Interviewer: This site mixes exposed hydrophobic side chains with acidic ones, across loops and the start of a helix. How does an antibody cover the greasy parts without leaving charges and backbone groups unpaired? The target is 5-carboxymethyl-2-hydroxymuconate isomerase from Gammaproteobacteria, and the binder is an Fv, numbered sequentially along each chain.

Target: MPHFIIEYSEMIATEVQIPALLDAVHAAALSSELFPESHIKTRVIPVKFYRVGGGGHSFIHAQLRMKFGRSDAQKRALSHSVLAAIKNQRWPADVVTVEVVDMDVASYAKYIL

Starting design: VH: QVQLVQSGAEVKKPGSSVKVSCKASGGSISKFYLSWVRQAPGQGLEWMGWINSYAGHTNYAQKFQGRVIITADESSNTAYMELNSLKSEDTAVYYCAKGANFKTPSGSTRYVLAFDIWGQGTMVTVSS VL: DIVLTQTPLSLPVSLGDQASISCRSSQSVVYYGGKAFLHWYLQKPGQSPKLLIYKASNRASGVPDRFSGSGSGTDFTLKISRVEAEDLGVYFCSQENRNGLITFGAGTKLELK

Designer: All the structures and outcomes here are model predictions, and none is a measurement. At the start, the heavy chain mainly covers the target loop from E10 to T14, while the light chain meets the helix from E15 onward.

Interviewer: The first candidate is heavy N52→F/T109→R. What do those residues touch?

Designer: N52, in CDR-H2, packs against target M11 and hydrogen-bonds to its backbone. T109, in CDR-H3, bonds to target K48 and, through its backbone, to E10. Predicted binding is much weaker after the change. F52 still touches M11 but cannot supply the hydrogen bond, and R109 loses the bond to K48, a like charge. Either loss could be responsible.

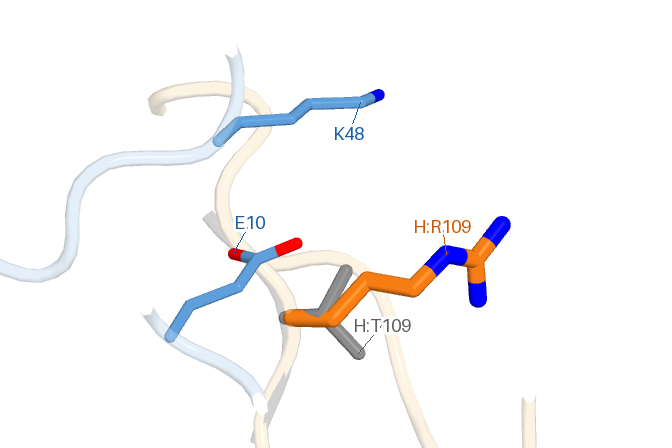
Heavy T109→R near target E10 and K48, with the old side chain gray, the new one orange and target residues blue. These views use one predicted model apiece and draw its polar contacts as dashes; the description keeps to bonds found in a majority of the models.

Interviewer: What about heavy Y33→S/Y54→T?

Designer: Both tyrosines lie against target M11. Y33, in CDR-H1, also bonds to its backbone and touches T14, while Y54 packs and hydrogen-bonds with target Y50. This candidate scores far below the parent sequence, and the model cannot place it reliably. Small polar side chains probably leave the methionine poorly covered.

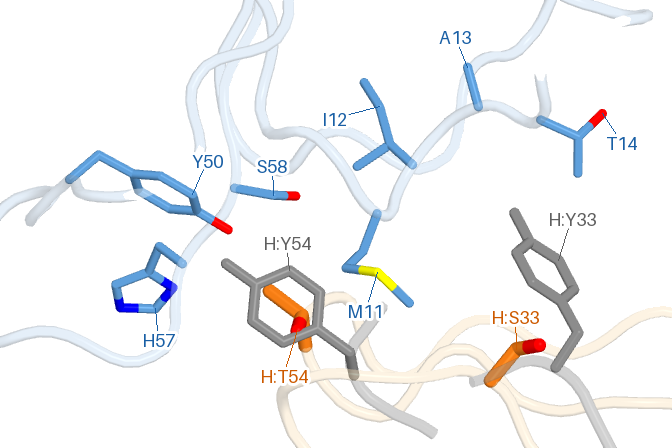
Heavy Y33→S/Y54→T, with target residues including M11, T14 and Y50.

Interviewer: And heavy Y111→H?

Designer: Y111, in CDR-H3, hydrogen-bonds to target E10, rests on E10 and M11, and pairs backbone to backbone with E15. Predicted affinity is lower. Histidine keeps the backbone pairing and touches M11 and T14, but the E10 contacts go, as does heavy T109's bond to K48. New bonds elsewhere apparently fail to compensate in this setting.

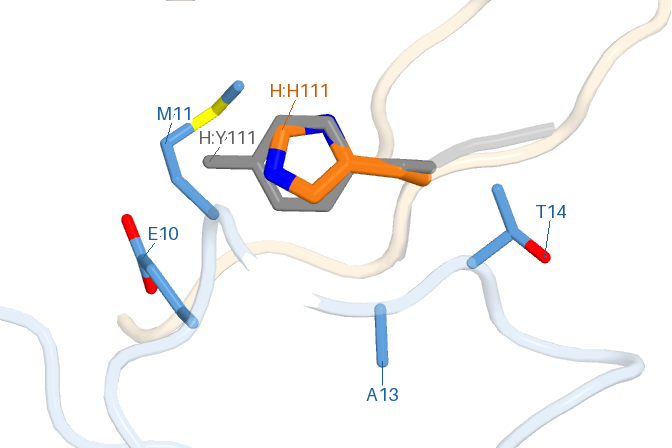
Heavy Y111→H beside target E10, M11, A13 and T14.

Interviewer: What does light R98→T do?

Designer: R98, in CDR-L3, lies against target V16, and its backbone bonds to Q17. Threonine is predicted to weaken binding greatly. The V16 contact survives, but the Q17 bond does not. The long arginine may help position the loop along this acidic helix.

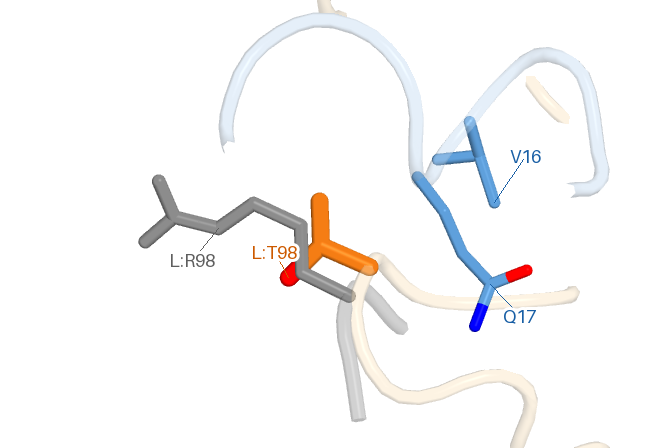
Light R98→T near target V16 and Q17.

Interviewer: How does heavy V112→F fare?

Designer: V112 only grazes target E15. With phenylalanine, the design is less likely to bind, by the model. The ring reaches no more of the target, though light E96 gains a bond to T14 and light R98 a salt bridge to D23. These contacts do not explain the decline.

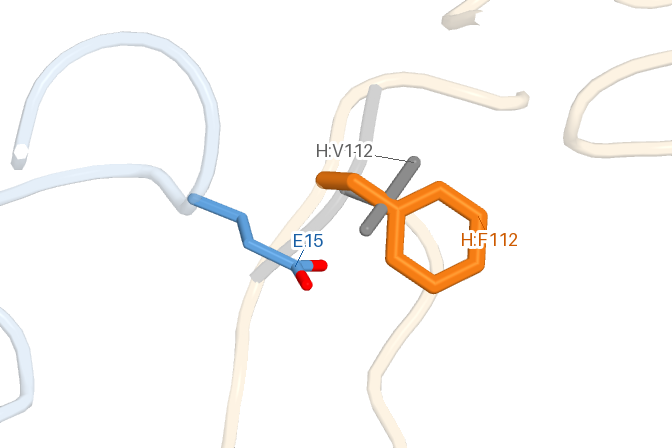
Heavy V112→F beside target E15.

Interviewer: Suppose the mutation is light Y32→F.

Designer: Y32, in CDR-L1, rests on target P19. Predicted affinity is essentially unchanged, and the parent sequence stays. Phenylalanine keeps that contact, so the hydroxyl seems dispensable. Light R98 picks up P19, A20 and D23 without evident benefit.

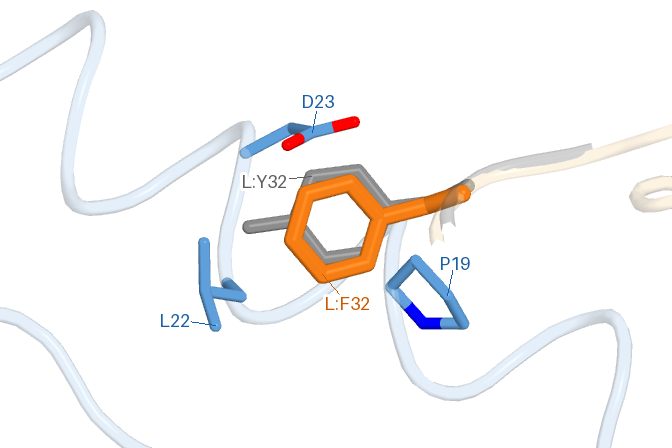
Light Y32→F with target P19, L22 and D23.

Interviewer: What happens with heavy Y54→F/R110→L?

Designer: Y54 has its contacts with target M11 and Y50, and R110 leans on E15 without a salt bridge. The pair is predicted to strengthen binding and becomes the parent sequence. F54 keeps M11 but gives up Y50, and L110 still covers E15. Heavy Y33 and S108 gain bonds to the backbones of target A13 and P46, while heavy T109 releases K48. Less polar side chains may be cheaper to bury here, but neither mutation can be credited separately.

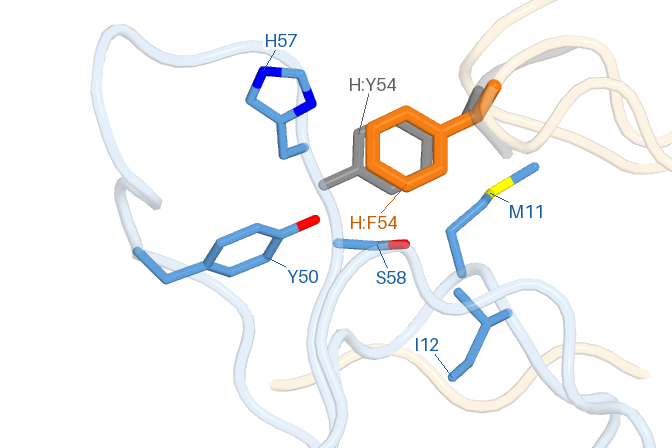
Heavy Y54→F, with target residues including M11, Y50 and H57.

Interviewer: From there, what about heavy S108→Y/light Y32→L?

Designer: S108 touches target P46 and bonds to its backbone, and light Y32 sits on P19. This one scores below the parent sequence. Both replacements still reach their prolines, but the P46 hydrogen bond disappears, along with heavy Y33's bond to A13. Lost backbone bonding or the missing light-chain ring could account for it.

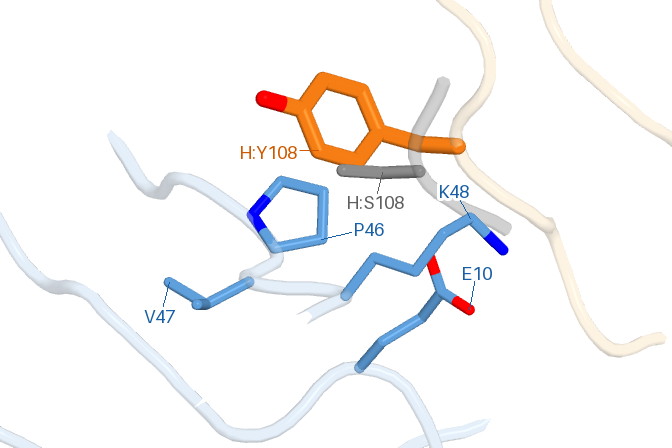
Heavy S108→Y near target E10, P46, V47 and K48.

Interviewer: Take heavy Y111→H/light G100→A.

Designer: Y111 still contacts target E10, M11 and E15, while G100, in CDR-L3, just brushes Q17. Predicted binding is stronger, and both mutations are carried forward. A100 settles against Q17. H111 touches M11 and T14, keeps the E15 pairing and this time bonds to the E10 backbone. Heavy F54 also reaches target H57, and heavy T109 packs against E10. Histidine alone lowered predicted affinity earlier, so its effect may depend on its surroundings, or alanine may outweigh its cost.

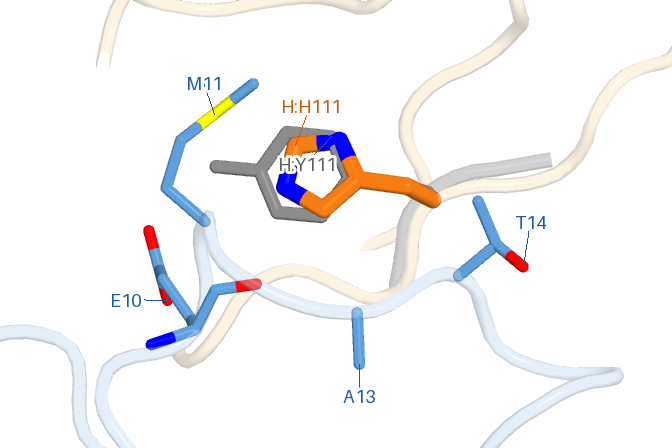
Heavy Y111→H alongside target E10, M11, A13 and T14.

Interviewer: And heavy A100→L?

Designer: This CDR-H3 alanine has no lasting contact with the target. Leucine leaves predicted affinity lower. It makes no steady contact either, yet heavy F54 loses target H57 while light E96 gains a bond to T14. The extra bulk may shift neighboring loops.

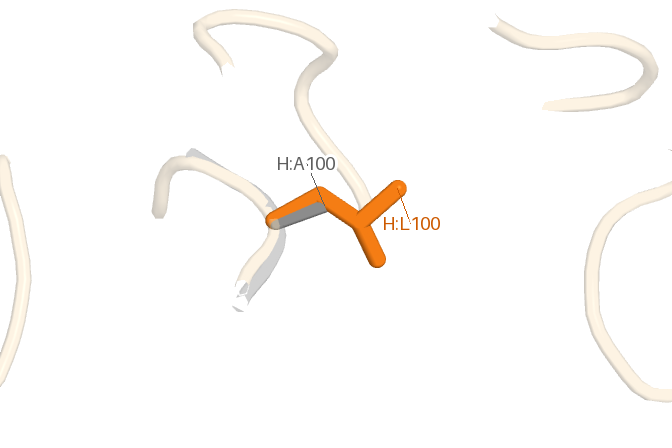
Heavy A100→L, with no target residue close enough to draw.

Interviewer: What about light G33→R?

Designer: G33, in CDR-L1, also lacks a steady target contact. The arginine version scores above the parent sequence and replaces it. R33 forms no persistent contact, so the interface offers no direct explanation. Attraction to the acidic site at a distance, or a less flexible loop, is possible.

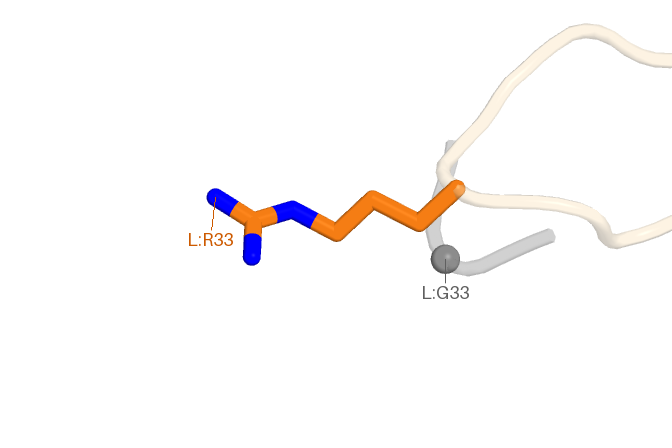
Light G33→R, with no target residue near enough to show.

Interviewer: How does light F37→Y compare?

Designer: F37 lies over target E15 and V16. The added hydroxyl is predicted to weaken binding. It hydrogen-bonds to E15, but light K35 loses its salt bridge to that glutamate, heavy L110 loses its E15 contact, and light Y32 leaves target L22. The new bond seems to displace a better arrangement.

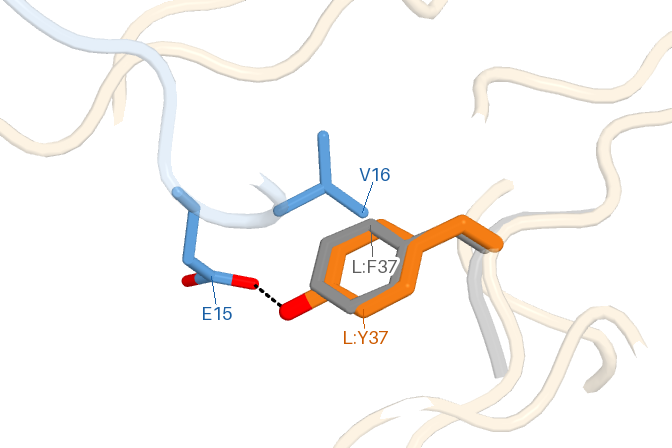
Light F37→Y beside target E15 and V16.

Interviewer: What follows from heavy H111→R?

Designer: H111 bonds to the backbones of target E10 and E15 and touches M11 and T14. By the model, the arginine candidate is far less likely to bind. It forms a salt bridge with E10, but heavy Y33 and N52 lose packing on M11, Y33 loses its bond there, and heavy K103 approaches the like charge of target K48. Arginine probably disturbs the enclosure around M11, which both tyrosine and histidine permit.

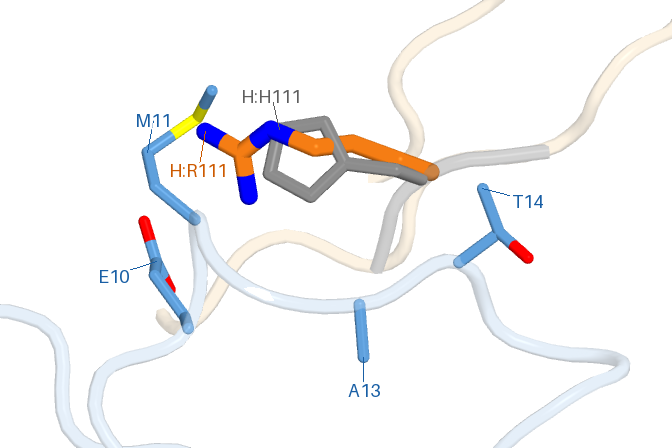
Heavy H111→R among target E10, M11, A13 and T14.

Interviewer: And light Y32→F/F37→L?

Designer: Y32 now covers target P19 and L22, and F37 spans E15 and V16. Predicted binding is weaker. F32 keeps its contacts, whereas L37 retains only V16. Light Y31 moves onto E15, but light K35's salt bridge and heavy L110's contact there vanish, and heavy N52 loses packing on M11. Since Y32→F alone was neutral in an earlier parent sequence, suspicion falls on F37→L, though it is not isolated.

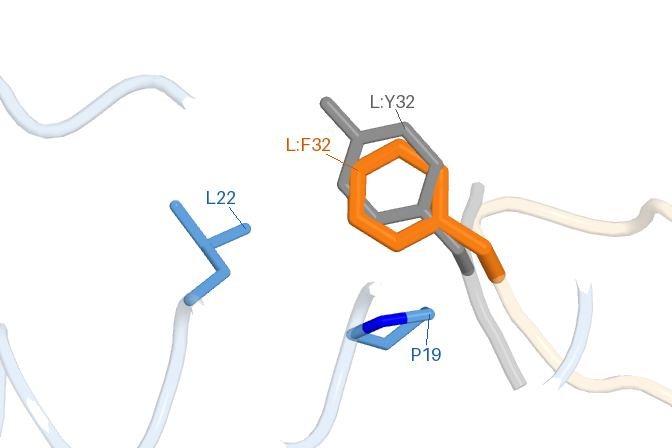
Light Y32→F near target P19 and L22.

Interviewer: Which design comes out best overall?

Designer: The one carrying heavy Y54→F/R110→L/Y111→H and light G33→R/G100→A. Its predicted affinity is far higher than the starting design's, and the model is confident of its interface.

Final design: VH: QVQLVQSGAEVKKPGSSVKVSCKASGGSISKFYLSWVRQAPGQGLEWMGWINSFAGHTNYAQKFQGRVIITADESSNTAYMELNSLKSEDTAVYYCAKGANFKTPSGSTLHVLAFDIWGQGTMVTVSS VL: DIVLTQTPLSLPVSLGDQASISCRSSQSVVYYRGKAFLHWYLQKPGQSPKLLIYKASNRASGVPDRFSGSGSGTDFTLKISRVEAEDLGVYFCSQENRNALITFGAGTKLELK

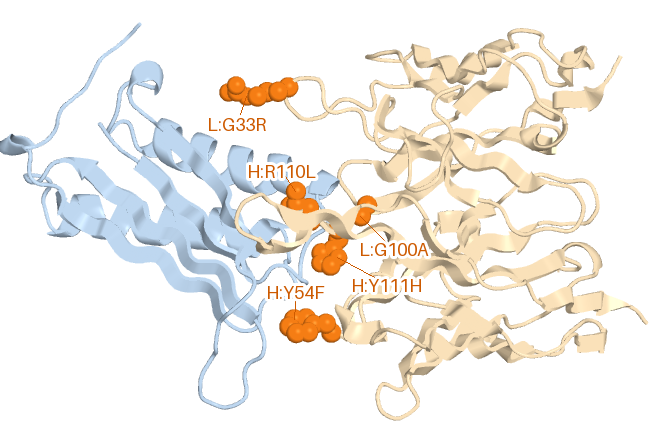
The whole final complex, with the target pale blue, the binder pale orange and side chains that differ from the start as orange spheres.

Interviewer: So what does this target want from a binder?

Designer: The predictions favor enclosing target M11 with rings at heavy 33, 54 and 111, while heavy Y33 and N52 bond to its backbone. They favor a small hydrogen-bonding residue at heavy 108, facing P46, and hydrophobic cover on E15 from heavy L110 and light F37, with light K35 and K55 pairing its charge. Along the helix, they favor a ring at light 32 for P19 and L22, alanine at light 100 against Q17, and arginine at light 98, which ends up bridging to D23. Arginine at light 33 also helps, for uncertain reasons.

They disfavor shrinking the rings around M11 to small polar groups, adding bulk at heavy 100 or 112, and gaining a hydrogen bond or salt bridge at the expense of the contacts already surrounding M11 and E15.